# Tuning a minibinder against CheD

The target is the probable chemoreceptor glutamine deamidase CheD from Desulfovibrionales, and the starting design is a 76-residue minibinder. Nothing here has been made or tested; structures and binding outcomes alike are computed.

Target sequence: MIVPTQAVDGLEDCRELPHDYLLVGQGGVYAAPTLVQTVLGSCVSVTMYCAKYRWGGIFHALLPRIGDFPGSRSSGDQYRYVDSSIWSLLREFAKAGISAKSLECKVFGGASPLHQNCDASAGNRNVQVAMEVLANEGVTVSASSVGGYGGRKLFFRTDTGLILQKRFQVKTCRDCGS

Starting design: MRFKLKNDDEFIIINAERDGNTVYLDVLTIDKETKEEYPQELEVELNTGKLRFLFEDFLDISEEDAERVIRELEAM

Structure prediction before any mutation:
């Protein structure tokens, strides 16, 4: 699915906003208006937007589940895994009194470098876990652009929830990790 | 109106139409090595700041080329 752009309404002031380049294993909730950029291959980003407060949260996760990787138990690893990233974003919103039901949520990424066997790809597993955990937490996904071949460049404007997405050819693993 | 542009990794073909103060862009990016094609449709106000953001920051087109394209869009 291509995420359609409503560029006319969401682009004013984008060049004037702070820009944050979100790397693999990073994430957080932004209370101040910020233009967040990230590049995805097999990694997954989830955006969460609260229109009432004009807060946005986003992460860039590499691996599906924190429990499947021994030795990764510190708070510094919370955004490397899809499941812990979702829990971390939801916890941050909850600290501000923002319930999961009030969040607009979208899922991006999970591309596969292989042609025929996308089912077993790391990207597909990341997407599967994202949808599973979001459903278990009662979060409705309003739009997604997941799977397939090729990467995604995202701009996320945290105060409006605007997303711009460009597809491109992933040539190395570093491209998907940014 | 058709523009043939590029960035470091891609050829970028833009077919633009204008209706009043609205610009409709059919953007085709083509990977220089693999020739994979990525079409995208954008709708944007004819506004220098918004167009510079799309061309320079989103599509990674040079400042010089972006300024030239914007002047041509304004003259349509």
């Amino acid at each position: 699915m291509i995420v359609p752009t409503q560029a006319v309404d969401g682009l004013e002031d984008c060049r004037e906003l702070p820009h944050d380049y979100l790397l693999v294993g990073q994430g957080g909730v932004y209370a101040a208006p910020t233009l967040v950029q990230t590049v995805l291959g097999s990694c997954v980003s989830v955006t969460m937007y609260c229109a009432k407060y004009r807060w946005g949260g986003i992460f860039h996760a590499l691996l599906p589940r924190i429990g499947d990787f021994p030795g990764s138990r510190s708070s510094g690893d919370q955004y490397r895994y899809v499941d812990s990233s979702i829990w971390s974003l939801l916890r941050e919103f909850a600290k501000a009194g923002i319930s999961a039901k009030s969040l607009e949520c979208k899922v991006f990424g999970g591309a596969s470098p292989l042609h025929q066997n996308c089912d077993a790809s790391a990207g597909n597993r990341n997407v599967q876990v994202a949808m599973e955990v979001l459903a278990n937490e009662g979060v409705t996904v309003s739009a997604s652009s997941v799977g397939g071949y090729g990467g995604r460049k995202l701009f996320f404007r945290t105060d409006t929830g605007l997303i711009l997405q460009k597809r491109f050819q992933v040539k190395t693993c570093r491209d998907c990790g940014s | 109106m058709r523009f043939k542009l590029k960035n470091d990794d891609e050829f970028i073909i833009i077919n633009a139409e204008r209706d009043g103060n609205t610009v409709y862009l059919d953007v085709l990016t083509i990977d220089k090595e693999t020739k994979e094609e990525y079409p995208q449709e954008l709708e944007v106000e004819l506004n220098t700041g918004k167009l510079r953001f799309l061309f320079e920051d989103f599509l990674d087109i040079s400042e010089e080329d972006a300024e030239r394209v914007i002047r041509e869009l304004e003259a349509m």

The binder's first helix lays Phe53 and Phe58 on a hydrophobic patch around target Phe155 and Leu164. Its fourth strand makes backbone hydrogen bonds with CheD and sets Tyr38 against target residues 167–169. Acidic side chains pair with target Arg15, Lys153, Lys166 and Lys171.

Each variant is built from and compared with the baseline, the best design so far. Residues belong to the binder unless marked as the target's.

## Glu10→Asp + Asp31→Glu + Glu45→Gln

With Glu10→Asp + Asp31→Glu + Glu45→Gln, predicted binding moves downward. Asp10, on the second strand, keeps the salt bridge to target Lys166, and position 45 stays unengaged. The longer Glu31, on the third strand, reaches target Phe168 but loses the bridge to target Lys171, a possible cost. The baseline stays.

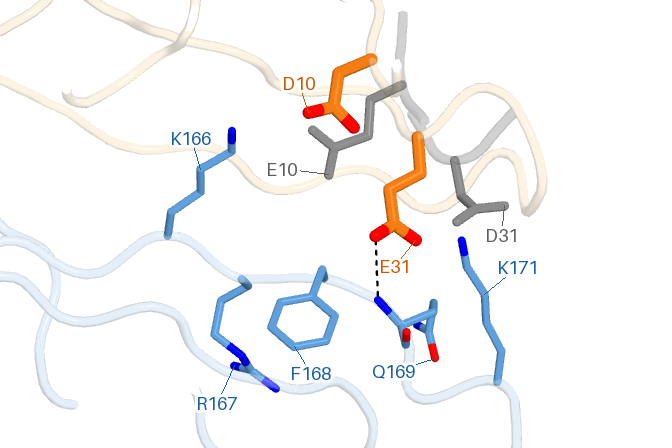
Asp31→Glu + Glu10→Asp near target Lys166 and Lys171, with old side chains gray, new ones orange and target residues blue. These views use one predicted model apiece and draw its polar contacts as dashes; a bond that most other predictions lack is treated as absent in the text.

## Tyr38→Arg + Glu56→Gln

As for Tyr38→Arg + Glu56→Gln, the binder is predicted to end up binding worse. Arg38 gives up tyrosine's hydrogen bonds and brings positive charge near target Arg167. On the helix, neutral Gln56 loses the salt bridge to target Arg15. Either could hurt, and neither is kept.

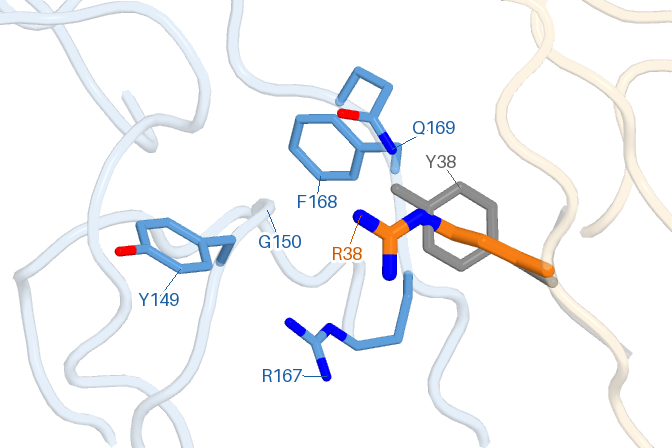
Tyr38→Arg beside target Arg167, Phe168 and Gln169.

## Glu36→Thr + Glu45→Ile + Lys50→Val

Glu36→Thr + Glu45→Ile + Lys50→Val leaves a much stronger predicted binder. On the fourth strand, Thr36 turns a glancing contact with target Gln169 into a hydrogen bond, and Ile45 newly meets target Glu12. On the helix, Val50 rests against target Leu11 and Glu12, as lysine did. Branched, uncharged side chains may fit more snugly here, though their contributions cannot be separated. This becomes the baseline.

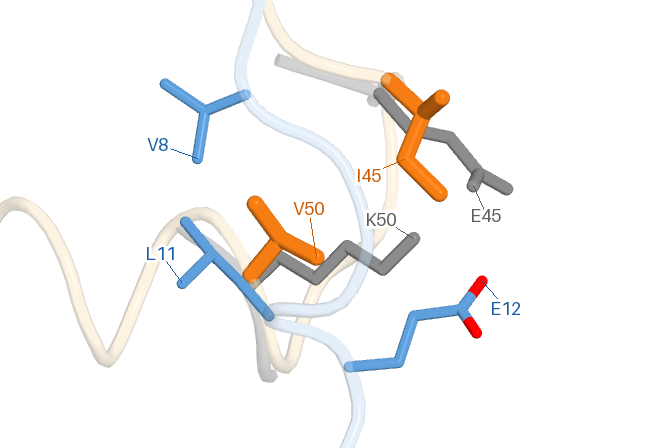
Lys50→Val + Glu45→Ile beside target Val8, Leu11 and Glu12.

## Lys32→Ile + Tyr38→Phe

In this model, Lys32→Ile + Tyr38→Phe appears to improve binding. Phe38 lacks tyrosine's hydrogen bonds but still lies against target Gly150 and residues 167–169, suggesting that the ring matters more than the hydroxyl. Loop position 32 makes no lasting contact either way. The contacts do not explain the gain, but both replacements join the baseline.

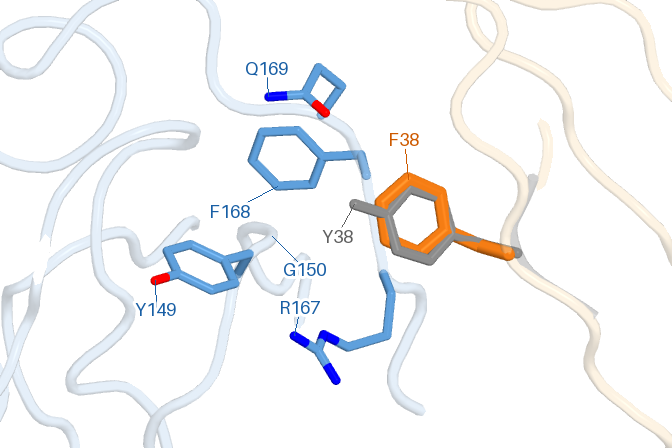
Tyr38→Phe beside target Gly150, Arg167, Phe168 and Gln169.

## Glu10→Gly + Gln40→Phe

With Glu10→Gly + Gln40→Phe, predicted binding falls sharply. Gly10 loses the salt bridge to target Lys166 and may loosen its strand. Phe40 reaches target Val3 and Lys166 but cannot supply glutamine's hydrogen bond to the backbone of target Gln165. Both are dropped.

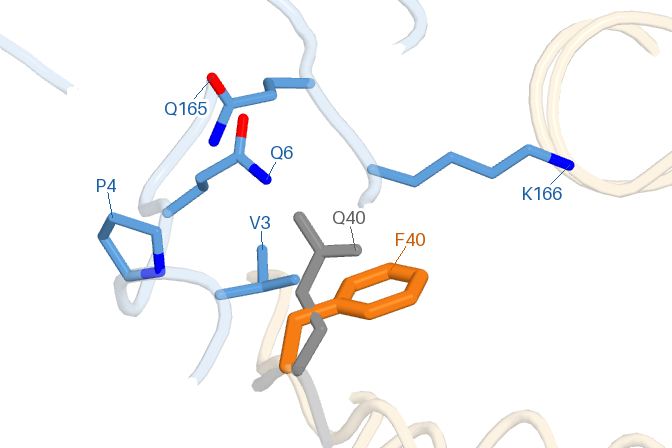
Gln40→Phe beside target Val3, Gln165 and Lys166.

## Ile45→Ala + Phe53→Tyr

As for Ile45→Ala + Phe53→Tyr, modelled binding ends up far worse. The small Ala45 no longer reaches target Glu12. Tyr53 keeps phenylalanine's neighbours, but its hydroxyl may be costly to bury in this largely hydrophobic patch. The baseline holds.

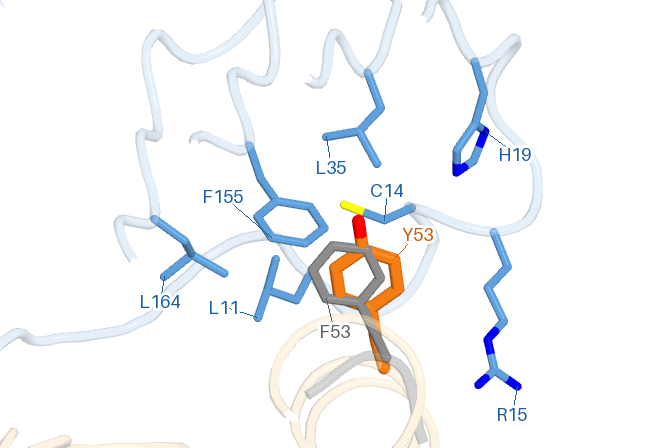
Phe53→Tyr among target Leu11, Cys14, Leu35 and Phe155.

## Arg52→Val + Phe53→Ile

Arg52→Val + Phe53→Ile leaves a far weaker predicted binder, which cannot be reliably placed on CheD. Arg52 leans on target Arg15 in the baseline despite their like charges, while Phe53 spans the patch. Smaller, β-branched residues may underfill this space and destabilize the helix. Neither is kept.

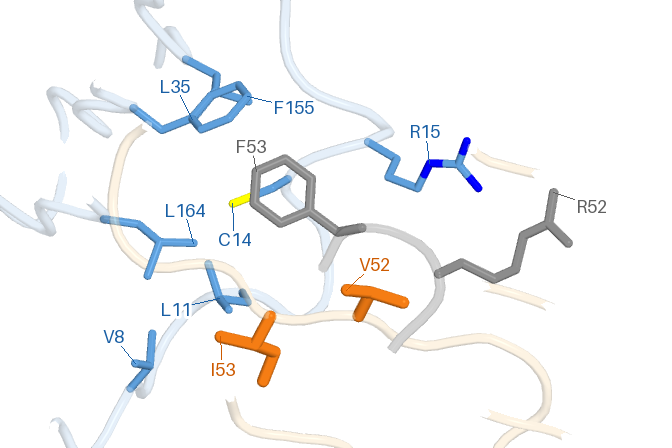
Phe53→Ile + Arg52→Val, overlaid on the baseline pose, near target Leu11, Arg15 and Phe155.

## Asp31→Ile + Phe38→Arg

In this model, Asp31→Ile + Phe38→Arg appears to make binding far worse. No dependable complex emerges, so the new contacts are unknown. Removing the partner of target Lys171 and adding positive charge near target Arg167 are plausible causes. The baseline stays.

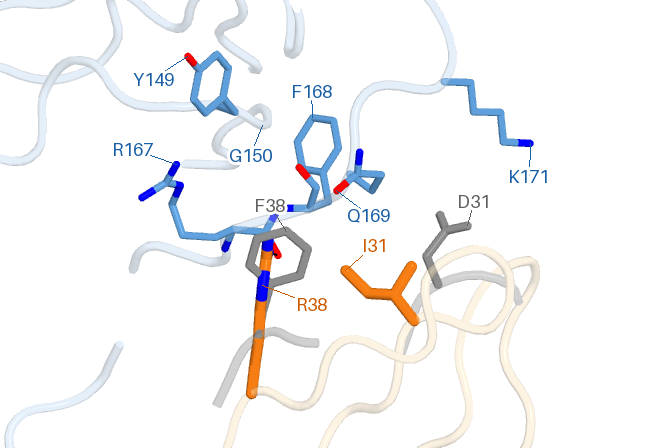
Phe38→Arg + Asp31→Ile with target Arg167, Gln169 and Lys171.

## Glu10→Leu + Leu42→Met + Phe58→Tyr

Glu10→Leu + Leu42→Met + Phe58→Tyr sends predicted binding steeply downward. Leu10 cannot form the salt bridge to target Lys166, and Met42 loses leucine's faint contacts from the fourth strand. Tyr58 keeps the ring's packing and adds a hydrogen bond to the backbone of target Gln165, yet that does not rescue the set, which is discarded.

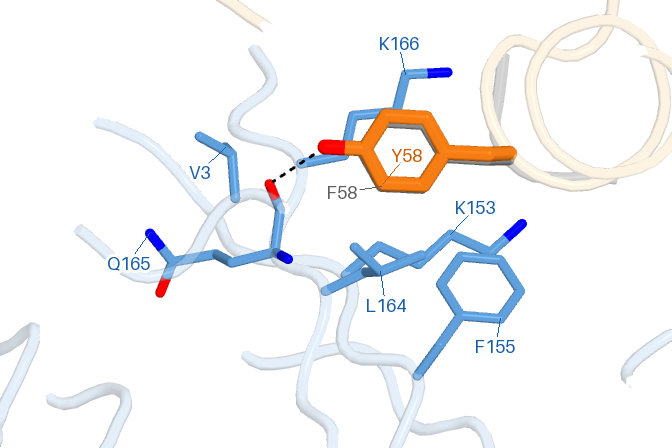
Phe58→Tyr beside target Phe155, Leu164 and Gln165.

## Leu54→Val + Leu59→Ala

As for Leu54→Val + Leu59→Ala, the binder is expected to bind far worse, and its placement becomes uncertain. In the baseline, these helix leucines touch target Leu11 and Lys166 respectively. Trimming them may leave gaps at the interface or within the binder. Both leucines stay.

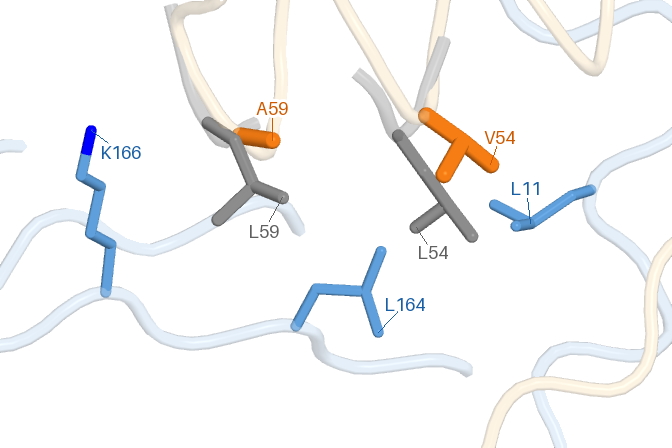
Leu54→Val + Leu59→Ala with target Leu11, Leu164 and Lys166.

## Phe38→Ile + Val50→Ile

Phe38→Ile + Val50→Ile leaves a much weaker binder in the prediction. Ile38 retains target Arg167 and Phe168 but misses target Gly150 and Gln169, suggesting that a flat ring covers this surface better. Ile50 keeps valine's partners, although Ile45 loses target Glu12. Neither replacement is kept.

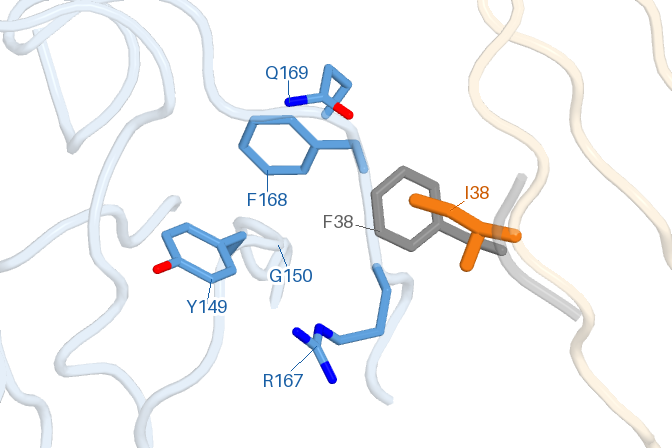
Phe38→Ile beside target Gly150, Arg167 and Phe168.

## Arg52→Glu + Glu56→Gln + Phe58→Ser

In this model, Arg52→Glu + Glu56→Gln + Phe58→Ser appears to weaken binding greatly, with no trustworthy docking arrangement. Glu52 could in principle attract target Arg15, but Gln56 removes one of that residue's charged partners, and Ser58 takes a large ring off the hydrophobic patch. The baseline holds.

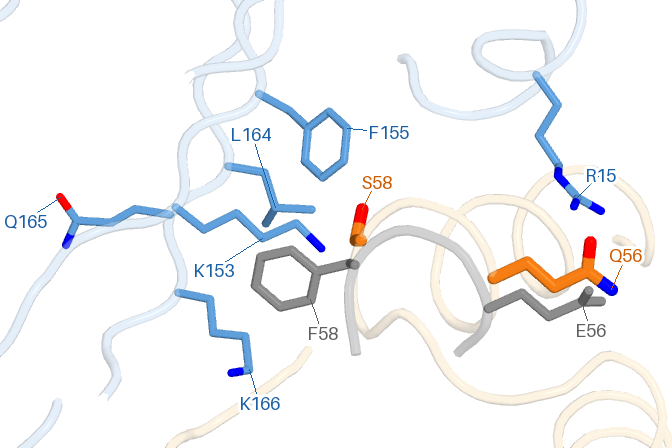
Phe58→Ser + Glu56→Gln, overlaid on the baseline pose, near target Arg15, Phe155 and Leu164.

## Glu43→Val + Phe53→Met

With Glu43→Val + Phe53→Met, computed binding drops steeply. Val43 keeps the backbone pairing with target Val8 but loses it with target Gln6. Met53 misses target Leu11 and Leu35, so a flexible chain seems to fill the patch less fully than a ring. Both are dropped.

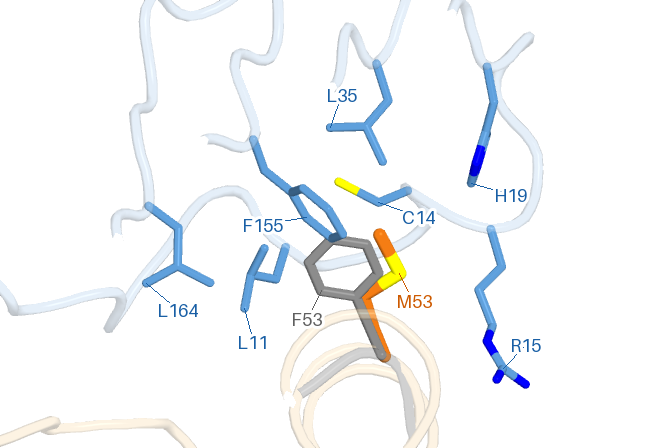
Phe53→Met among target Leu11, Cys14, Leu35 and Phe155.

## Glu10→His + Thr34→Ser

As for Glu10→His + Thr34→Ser, predicted binding ends up far worse. Loop position 34 only grazes target Gln169 before and after, while His10 loses the salt bridge to target Lys166. Asp60 picks up that lysine, as in the other position 10 variants, apparently without compensating. The baseline stays.

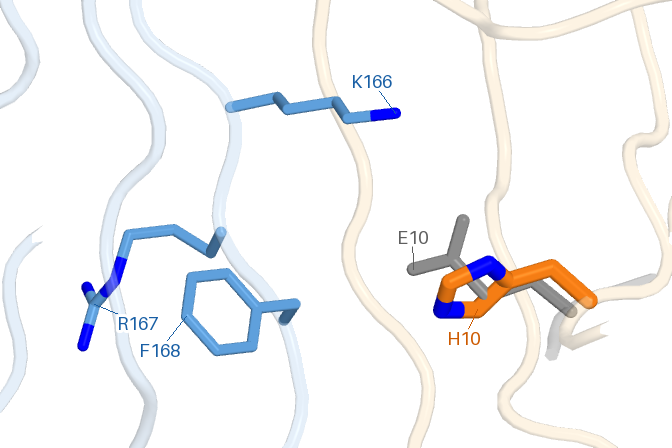
Glu10→His near target Lys166 and Phe168.

## Leu42→His + Phe58→Trp + Leu59→Tyr

Leu42→His + Phe58→Trp + Leu59→Tyr leaves a far weaker modelled binder. His42 loses leucine's light contacts, Trp58 loses target Phe155, and Tyr59 still meets target Lys166. Backbone pairing with target Gln6 also disappears, perhaps because the bulkier rings shift the interface. None is kept.

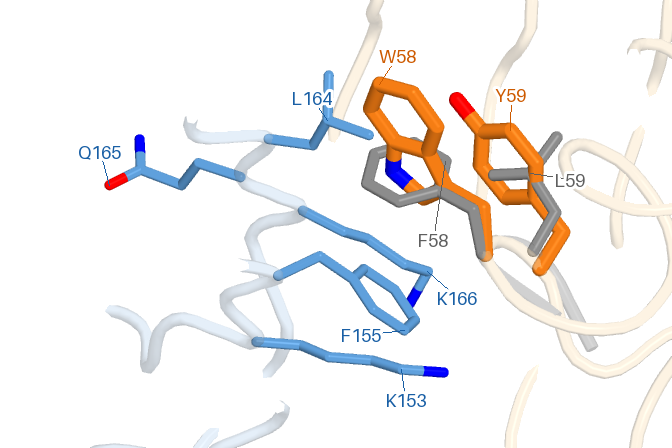
Phe58→Trp + Leu59→Tyr beside target Phe155, Leu164 and Lys166.

## Pro39→Asp + Glu43→Asp + Asn47→Asp

In this model, Pro39→Asp + Glu43→Asp + Asn47→Asp appears to make binding much worse, leaving the complex uncertain. In the baseline, Pro39 and Asn47 have little or no target contact, whereas Glu43 pairs with the target's backbone. Aspartate generally suits strands poorly and may disturb that pairing. The baseline holds.

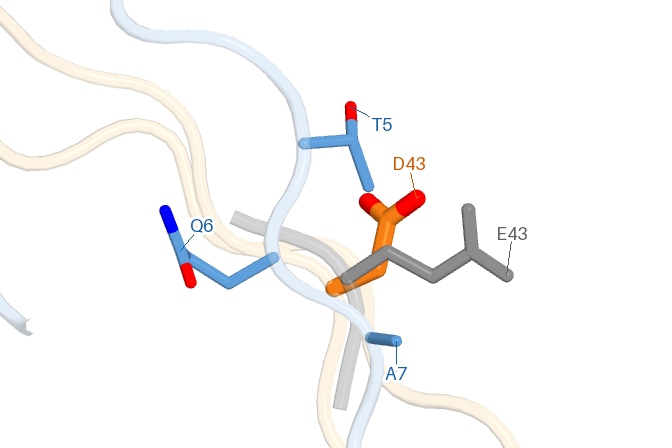
Glu43→Asp with target Thr5, Gln6 and Ala7.

## Val44→Trp + Phe58→Asp

Val44→Trp + Phe58→Asp sends predicted binding far downward, and no reliable bound structure results. Tryptophan may crowd the spot where Val44 meets target Val8, while Asp58 would push a charge into the hydrophobic patch. Both are discarded.

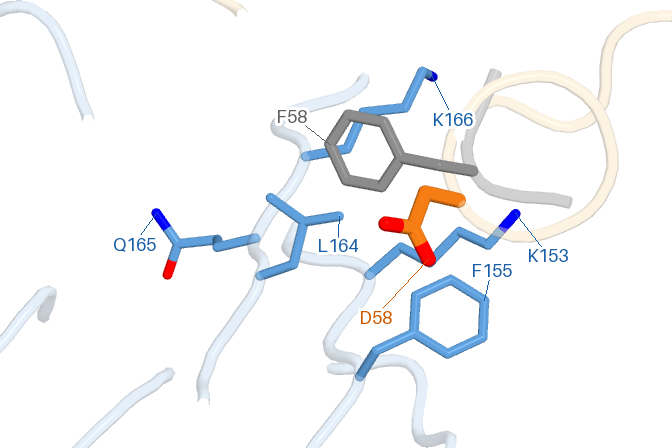
Phe58→Asp, overlaid on the baseline pose, near target Phe155, Leu164 and Lys166.

## The final design and what CheD wants

The best design carries Lys32→Ile + Glu36→Thr + Tyr38→Phe + Glu45→Ile + Lys50→Val. It is predicted to bind far better than the start, with a confidently modelled interface.

Final sequence: MRFKLKNDDEFIIINAERDGNTVYLDVLTIDIETKTEFPQELEVILNTGVLRFLFEDFLDISEEDAERVIRELEAM

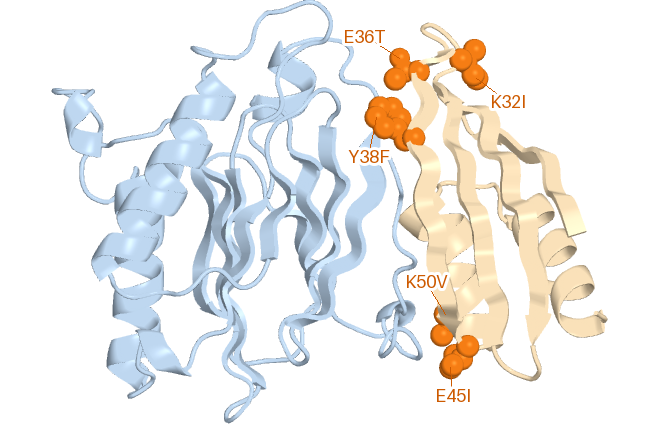
The final complex, with the target pale blue, the binder pale orange and side chains that differ from the start as orange spheres.

Every variant combines replacements, so lessons about single positions are inferences. The predictions favor phenylalanine at 53 and 58 on the patch around target Phe155, supported by Leu54 and Leu59, and another phenylalanine at 38 against target residues 167–169. They favor a fourth strand whose backbone pairs with target Gln6 and Val8, with Thr36 and Gln40 supplying hydrogen bonds. Nonpolar Ile45 and Val50 suit the edge near target Glu12.

Around this core, the predictions favor acids facing the target's basic residues: Glu10 for target Lys166, Asp31 and Glu33 for target Lys171, Glu56 and Asp57 for target Arg15, and Asp60 for target Lys153. They argue against removing the acids at 10, 31 or 56, putting arginine or isoleucine at 38, trimming Leu54 and Leu59, disturbing the strand pairing, or making 53 and 58 smaller, bulkier or more polar.